# A Designed Three-Helix Minibinder Against a PIN-Family Toxin

The target is the toxin component, of the PIN family, of a toxin-antitoxin system from a Chlorobiales bacterium.

Target sequence: MKNYQIVVDTNVVISGVRSKDGASALLLERIGQANFTLNISIQLFLEYEEKLHEKTNLEKDEIEKLLAFIFGHATIYESVTRRRPLLSDADDEMIAELALEAKCDAIVTYNKRHFKEIEKFGIEVLNAKECLQQIGVIT

Starting binder sequence: DEEEEEEEERLSRERRRRLKEVARLVRLLEGGDRAEFIRRARELILRFYAGDLEERAEVIREFDRLLELYARYVEERERRR

In silico complex, binder last:
Amino acid sequence: MKNYQIVVDTNVVISGVRSKDGASALLLERIGQANFTLNISIQLFLEYEEKLHEKTNLEKDEIEKLLAFIFGHATIYESVTRRRPLLSDADDEMIAELALEAKCDAIVTYNKRHFKEIEKFGIEVLNAKECLQQIGVIT
Amino acid sequence: DEEEEEEEERLSRERRRRLKEVARLVRLLEGGDRAEFIRRARELILRFYAGDLEERAEVIREFDRLLELYARYVEERERRR
Repeated sequence: MKNYQIVVDTNVVISGVRSKDGASALLLERIGQANFTLNISIQLFLEYEEKLHEKTNLEKDEIEKLLAFIFGHATIYESVTRRRPLLSDADDEMIAELALEAKCDAIVTYNKRHFKEIEKFGIEVLNAKECLQQIGVIT
Repeated sequence: DEEEEEEEERLSRERRRRLKEVARLVRLLEGGDRAEFIRRARELILRFYAGDLEERAEVIREFDRLLELYARYVEERERRR
């Protein structure tokens, strides 16, 4: 059963890899469980791959295993609606468009200020700890 | 060895190129055709990641067949309009 619909900004994925004891890592571990649904686009998935290679020390096969895990459990969306840009940064705009197309409850990010304009559409902007609290994984 | 690493990287580039084509066609497909296309593309990507070089090369060929089939679906629908 789908519960909480989220989009995860790339910086949260990178943080989860770099800090295995943190909230980001716990959120990544919970992908595929019934607490929430991860939504991605192909473009976002390709950015995850690029940044994992650029910003982490994971080996190639470790990156592929993580990507396969994400891709195997996520719901895939592509924006079919042309919109005026909501945000100034193209990478942030990609995430915002995905969240709107997938009708997400939240964007999970460490750059919350970049997404303030999105809150008026009924989408919460949370960091990983706040997301885990929202879905009842932690208090 | 270095020759295997080069072939792996080439196949990874080919996979990424096909994923970009998947994204393009998903935008043009509707309803059940779109859902089925996504399901089949997902299966191919997962097989790619699980496979050795020979399986990865076969997955790329299957991607090409899948993309061709669904590009024709889009073309057929456009002509009936």

The structures described here, and every effect on binding, come from computer prediction and not from laboratory measurement.

1. Following the change Arg15 to Leu, on the binder's first helix, the complex with the target was predicted to be less stable than that of the starting design, the first incumbent, which therefore stayed in place. Arg15 had formed a salt bridge with the target's Glu49. Leu15 made no lasting contact with the target, although the binder's Leu46 now also touched Phe71. Leucine carries no charge to offer a glutamate, and the lost pairing may have contributed to the decline.

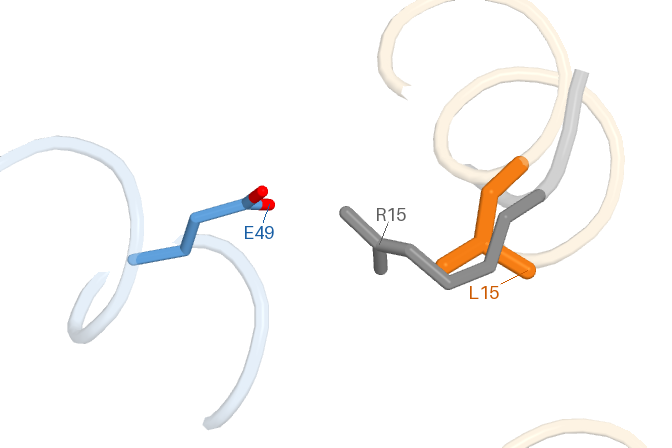
Arg15 to Leu near the target's Glu49, with the old side chain in gray, the new one in orange and the target in blue. Here and below, any dashes link polar atoms that lie close in one sampled model; the text follows the consensus of the predictions, so the two can differ.

2. The variant with Leu46 to Phe, on the second helix, was predicted to associate far less readily with the target than the incumbent, which was retained. Leu46 had packed against the target's Ala68 and Gly72, two of its smallest residues. Phe46 kept the contact with Gly72 but lost the one with Ala68. A bulky aromatic ring probably suits this spot less well than leucine does.

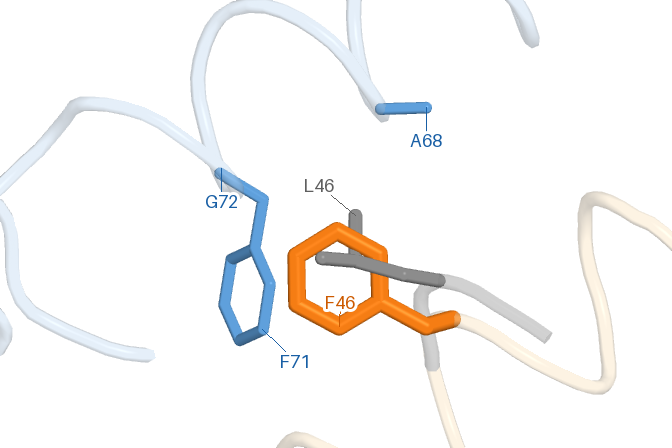
Leu46 to Phe beside the target's Ala68, Phe71 and Gly72.

3. With Arg42 to Met, on the second helix, the binder was expected to bind far less tightly, and the incumbent stayed. The side chain of Arg42 had hydrogen-bonded to the backbone of the target's Phe71 and Ala74 while lying against Phe71 and Ile76. The prediction for the Met42 variant was too uncertain for its contacts to be read. Methionine is long enough to cover hydrophobic neighbours but cannot supply arginine's hydrogen bonds, which is a likely part of the problem.

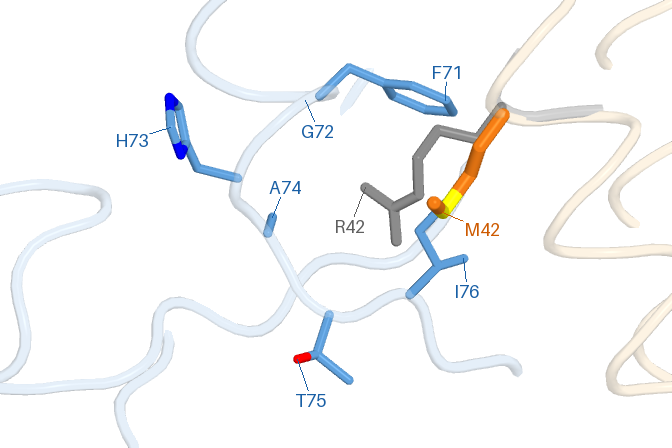
Arg42 to Met, with the variant laid onto the earlier pose, near the target's Phe71, Ala74 and Ile76.

4. Following the change Leu46 to His, the complex was predicted to be far less stable, and the incumbent again remained. As with Phe46, the new side chain still met the target's Gly72 but no longer touched Ala68. Histidine is more polar than leucine, and so probably a poorer partner for this small, nonpolar patch.

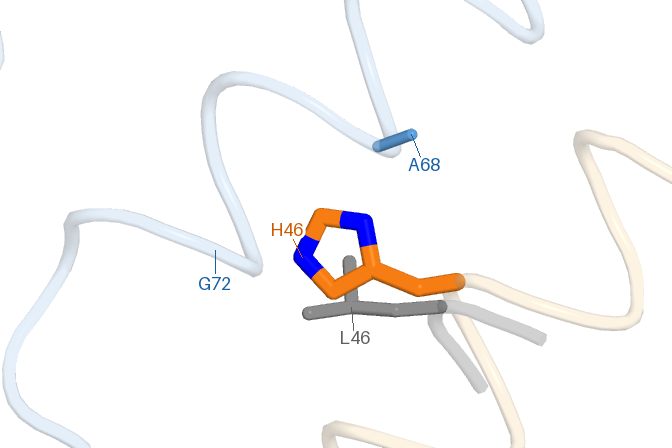
Leu46 to His beside the target's Ala68 and Gly72.

5. The variant with Arg15 to Tyr was predicted to associate about as readily with the target as the incumbent, which was kept. Tyr15, like Leu15, lost the salt bridge with the target's Glu49 and found no lasting replacement. Elsewhere, the binder's Arg42 lost its hydrogen bonds to the backbone of Phe71 and Ala74, and Leu46 exchanged its contact with Gly72 for one with Phe71. These contacts do not explain why tyrosine was tolerated better than leucine. They do suggest that losing the Glu49 pairing need not be costly by itself.

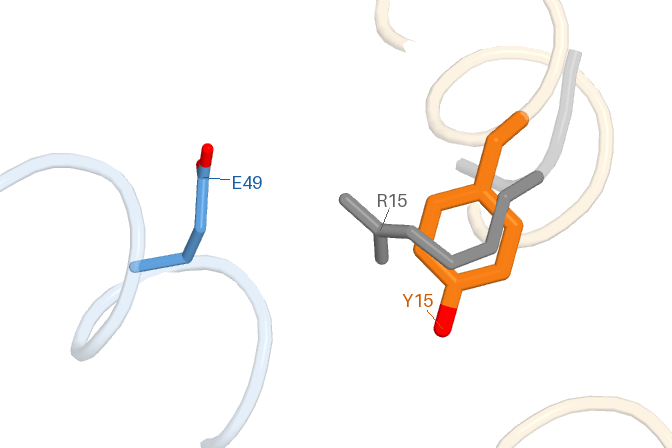
Arg15 to Tyr near the target's Glu49.

6. With Tyr49 to Ile, on the second helix, the binder was expected to bind far less tightly, so the change was not kept. Tyr49 had reached four target residues: Phe45, Glu64, Leu67 and Ala68. Ile49 touched only Glu64 and Ala68. The binder's Ile45 picked up a contact with Phe45, while Leu46 lost Gly72. Isoleucine is smaller than tyrosine and has no aromatic ring, so it probably filled this largely hydrophobic site incompletely.

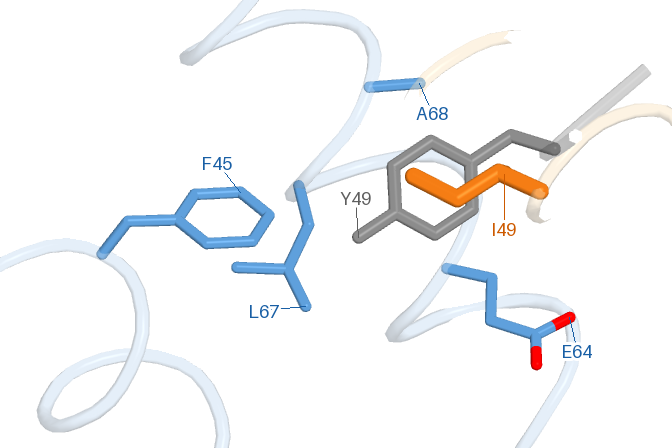
Tyr49 to Ile among the target's Phe45, Glu64, Leu67 and Ala68.

7. Following the change Lys20 to Leu, on the first helix, the complex was predicted to be about equally stable, and the incumbent was kept. Both side chains packed against the target's Leu46. The hydrocarbon part of lysine can serve a nonpolar neighbour much as leucine does, which may be why the loss of the charge made so little difference.

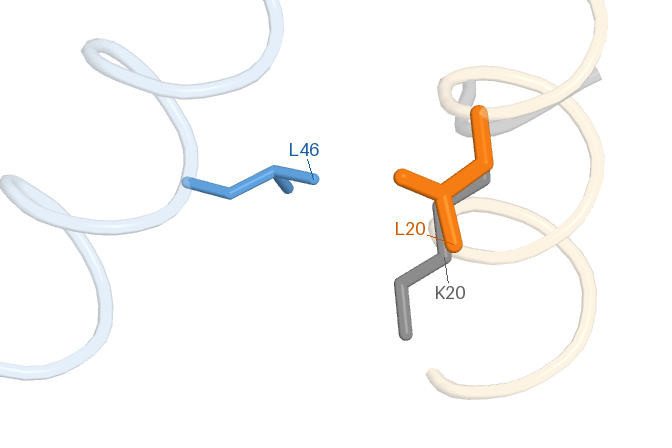
Lys20 to Leu against the target's Leu46.

8. The variant with Ser12 to Glu, on the first helix, was predicted to associate less readily with the target, and the incumbent held its place. Ser12 had made only slight contact with the target's Lys60 and Glu64. Glu12 formed a salt bridge with Lys60 but also brought a second negative charge close to Glu64. That repulsion may have outweighed the new attraction.

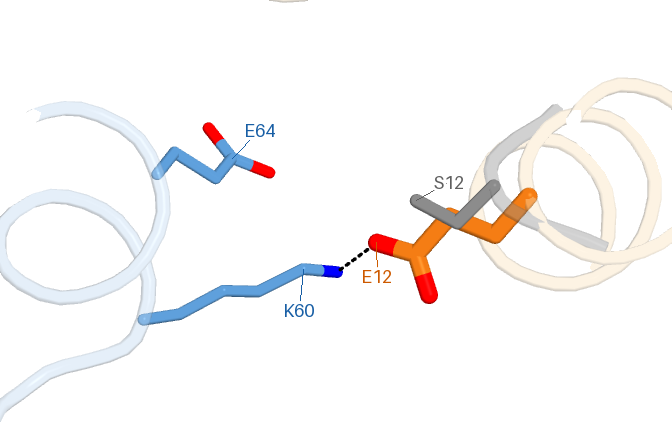
Ser12 to Glu between the target's Lys60 and Glu64.

9. With Arg34 to Phe, on the second helix, the binder was expected to bind less tightly, and the change was dropped. Arg34 had lightly brushed the target's Glu78 and Val80, whereas Phe34 packed against Tyr77 and Glu78. The variant thus gained contact yet fared worse, which the contacts alone do not explain. Removing a positive charge near Glu78 is one possible cause.

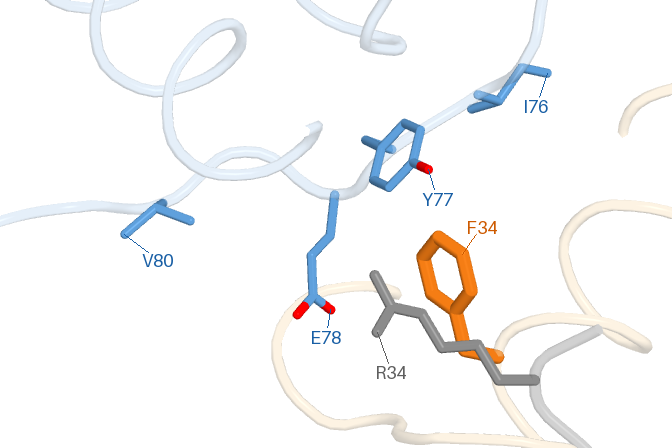
Arg34 to Phe near the target's Tyr77, Glu78 and Val80.

10. Following the change Arg42 to Ile, the complex was predicted to be far less stable, leaving the incumbent unchanged. As with Met42, the model could not place the variant reliably, so no new contacts can be described. Isoleucine, too, lacks the hydrogen-bonding group with which Arg42 had reached the backbone of the target's Phe71 and Ala74, and the shared loss fits both results.

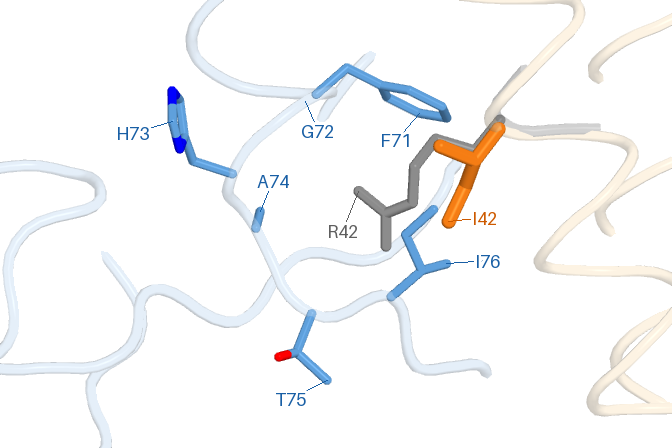
Arg42 to Ile, with the variant laid onto the earlier pose, near the target's Phe71, Ala74 and Ile76.

11. The variant with Ile45 to Phe, on the second helix, was predicted to associate less readily with the target, and the incumbent stayed. Ile45 had packed against the target's Phe71. The binder's new Phe45 touched Phe71 as well as the target's own Phe45 and Leu67, but Tyr49 of the binder lost its contacts with those last two residues. The larger side chain seems to have taken over its neighbour's partners instead of adding new ones.

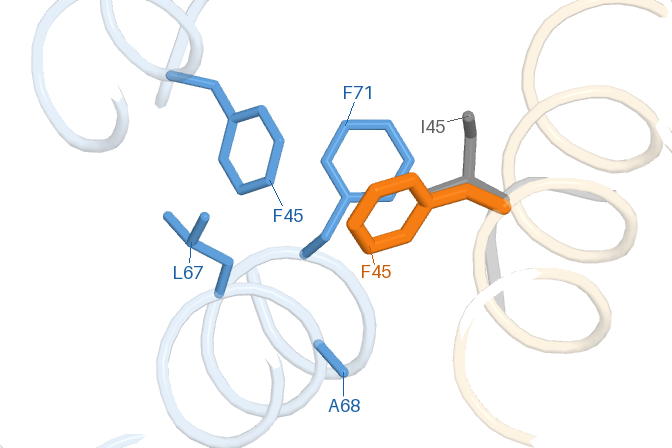
Ile45 to Phe near the target's Phe45, Leu67, Ala68 and Phe71.

12. With Ser12 to Arg, the binder was expected to bind more tightly, and this design became the new incumbent. Where Ser12 had made only slight contact, Arg12 packed against the target's Lys60 and Glu64 and formed a salt bridge with Glu64. The binder's Arg16 also gained a hydrogen bond to the backbone of Leu46. Arg12 did sit near the like charge of Lys60, but its attraction to Glu64 probably mattered more, the reverse of the situation with Glu12.

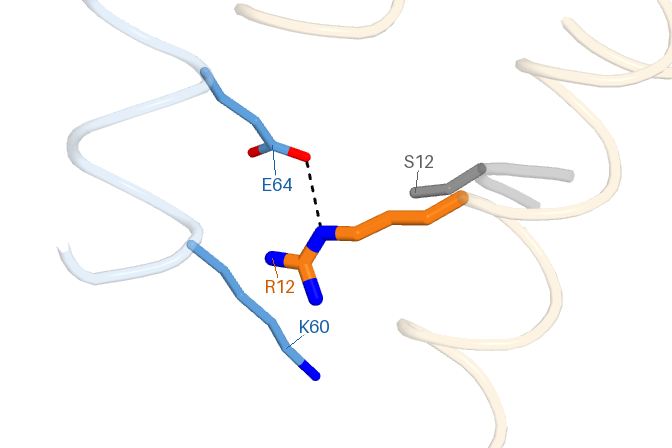
Ser12 to Arg between the target's Lys60 and Glu64.

13. Following the change Ile45 to Val, made on the design carrying Arg12, the complex was predicted to be more stable, and the variant became the incumbent. Val45 packed against the target's Phe71, just as Ile45 had. The listed contact was the same, so it does not account for the gain. Valine's smaller size may simply suit the site, in keeping with the poorer result for the larger Phe45.

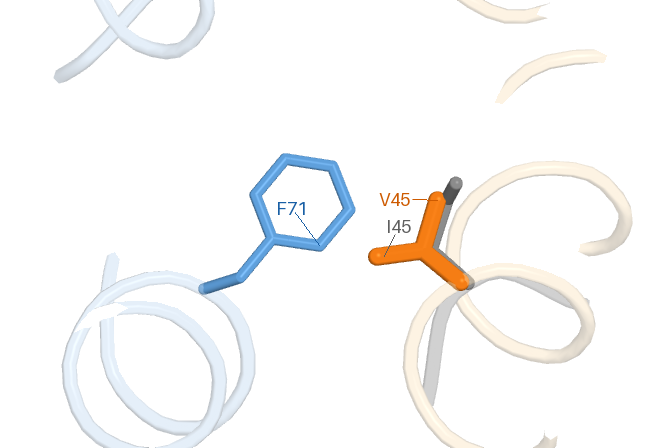
Ile45 to Val against the target's Phe71.

14. The variant with Arg42 to Lys was predicted to associate about as readily with the target as the incumbent, which was retained. Arg42 now hydrogen-bonded to the backbone of the target's Phe71, Gly72 and Ala74. Lys42 kept the bonds to Phe71 and Ala74 and packed against Phe71, Gly72 and Ile76. The binder's Val45 also touched the target's Phe45. Lysine shares arginine's length, charge and ability to hydrogen-bond, which probably explains why it was tolerated where methionine and isoleucine were not.

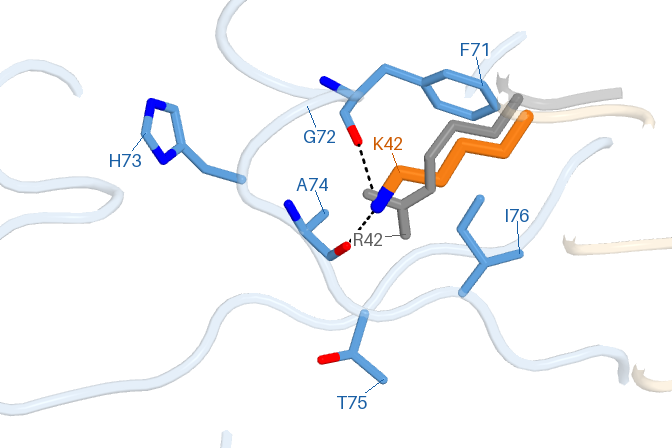
Arg42 to Lys near the target's Phe71, Gly72, Ala74 and Ile76.

15. With Arg15 to Asn, the binder was expected to bind far less tightly, and the incumbent stayed. Asn15 lost the salt bridge with the target's Glu49 and made no lasting contact of its own. Nearby, the binder's Glu9 no longer packed against Lys60, and Arg16 lost both its hydrogen bond to the backbone of Leu46 and its salt bridge with Glu50, though it now packed against Glu49. Asparagine is short and uncharged, but the wider loss of contacts along the helix may matter more than the single missing pair.

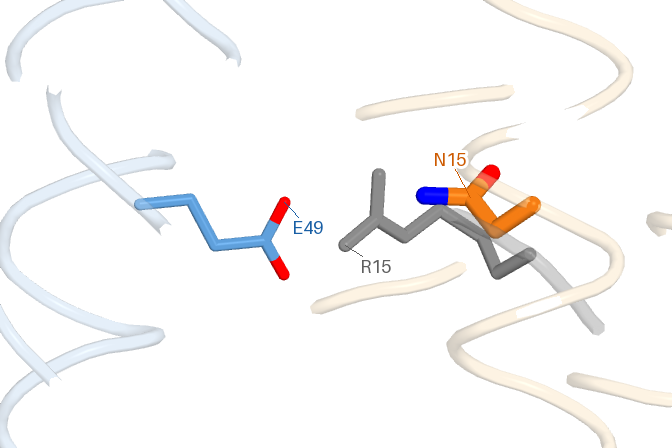
Arg15 to Asn near the target's Glu49.

16. Following the change Tyr49 to Met, the complex was predicted to be far less stable, and the change was not carried forward. Tyr49 had packed against the target's Phe45, Glu64, Leu67 and Ala68. The prediction for Met49 was too uncertain to yield reliable contacts. Methionine, like isoleucine, lacks an aromatic ring, and this may be what the site misses.

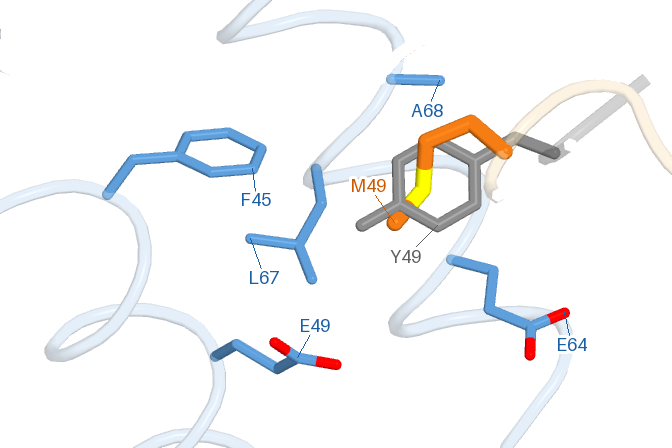
Tyr49 to Met among the target's Phe45, Glu64, Leu67 and Ala68.

17. The variant with Arg27 to Lys, near the end of the first helix, was predicted to associate about as readily with the target, and the incumbent was kept. Arg27 had hydrogen-bonded to the backbone of the target's Ser79 and formed a salt bridge with Glu97. Lys27 made neither contact, but formed a hydrogen bond with the target's Gln43. The new bond may have offset the losses.

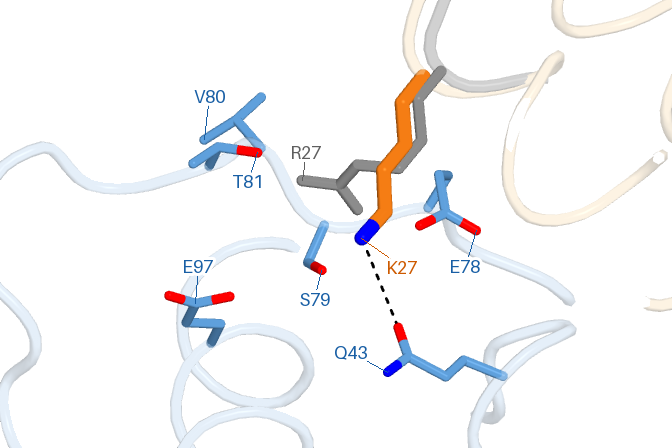
Arg27 to Lys near the target's Gln43, Ser79 and Glu97.

18. With Glu9 to His, on the first helix, the binder was expected to bind about as tightly, and the incumbent remained. Glu9 had packed against the target's Lys60 and formed a salt bridge with it, whereas His9 scarcely met that residue. The binder's Val45 gained a contact with the target's Phe45. The salt bridge at this position seems to have contributed little overall.

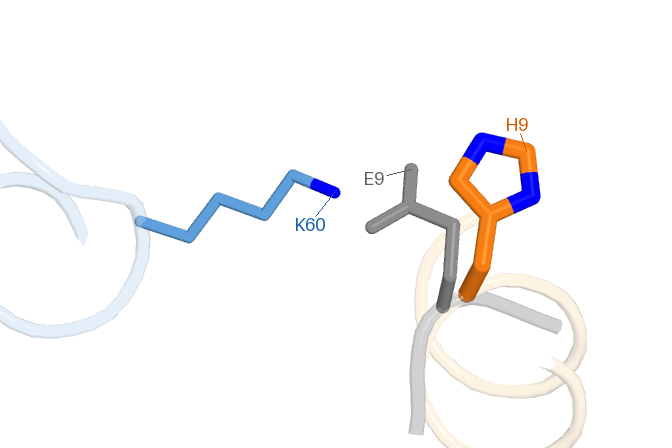
Glu9 to His near the target's Lys60.

19. Following the change Leu29 to Phe, in the loop between the first two helices, the complex was predicted to be about equally stable, and the incumbent was kept. Both side chains made only slight contact with the target's Val80. Elsewhere, Arg27 lost its salt bridge with Glu97, while Val45 touched the target's Phe45. A residue so lightly engaged probably has little influence, even when made larger and aromatic.

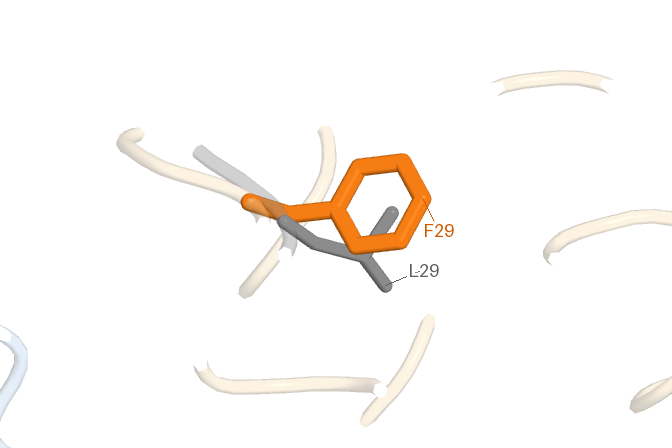
Leu29 to Phe in the loop between the binder's first two helices, where no target residue lies close enough to be drawn.

The best design overall was the thirteenth, which carries Ser12 to Arg and Ile45 to Val. It was predicted to bind far better than the starting design.

Final binder sequence: DEEEEEEEERLRRERRRRLKEVARLVRLLEGGDRAEFIRRARELVLRFYAGDLEERAEVIREFDRLLELYARYVEERERRR

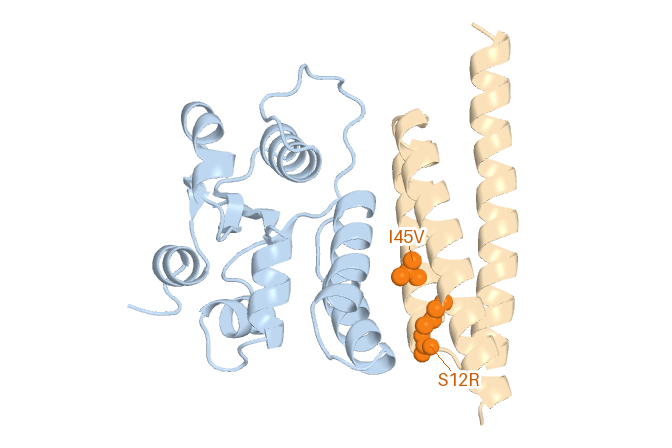
The whole final complex, with the target in pale blue, the binder in pale orange and the side chains that differ from the start shown as orange spheres.

The predictions favor a binder that joins a snug hydrophobic centre to a positively charged rim. The second helix carries the most sensitive positions. Position 49 favors tyrosine, whose aromatic ring spans the target's Phe45, Leu67 and Ala68; isoleucine and methionine both fared far worse. Position 46 favors leucine against Ala68 and Gly72, and neither phenylalanine nor histidine was a good substitute. Position 45 favors a small branched side chain against Phe71, with valine ahead of isoleucine and phenylalanine behind both. Position 42 needs a long, positively charged side chain that can hydrogen-bond to the backbone around Phe71 and Ala74. Arginine and lysine served about equally, while methionine and isoleucine did not serve.

On the first helix, position 12 favors arginine, which can pair with the target's Glu64, and glutamate there is best avoided. Position 15 is less clear: arginine and tyrosine were predicted to be about equal, leucine worse and asparagine far worse, so the salt bridge with Glu49 cannot be the whole story. At position 34, arginine was favored over phenylalanine, for reasons the contacts leave open.

Other positions allow more freedom. Leucine can replace lysine at 20, lysine can replace arginine at 27, histidine can replace glutamate at 9, and phenylalanine can replace leucine at 29, each with little predicted effect. These were tested one at a time, so their combined effect is unknown. Above all, the predictions caution against placing negative charge beside Glu64, giving up hydrogen bonding at position 42, and counting added contacts as a gain when a neighbouring side chain loses its own.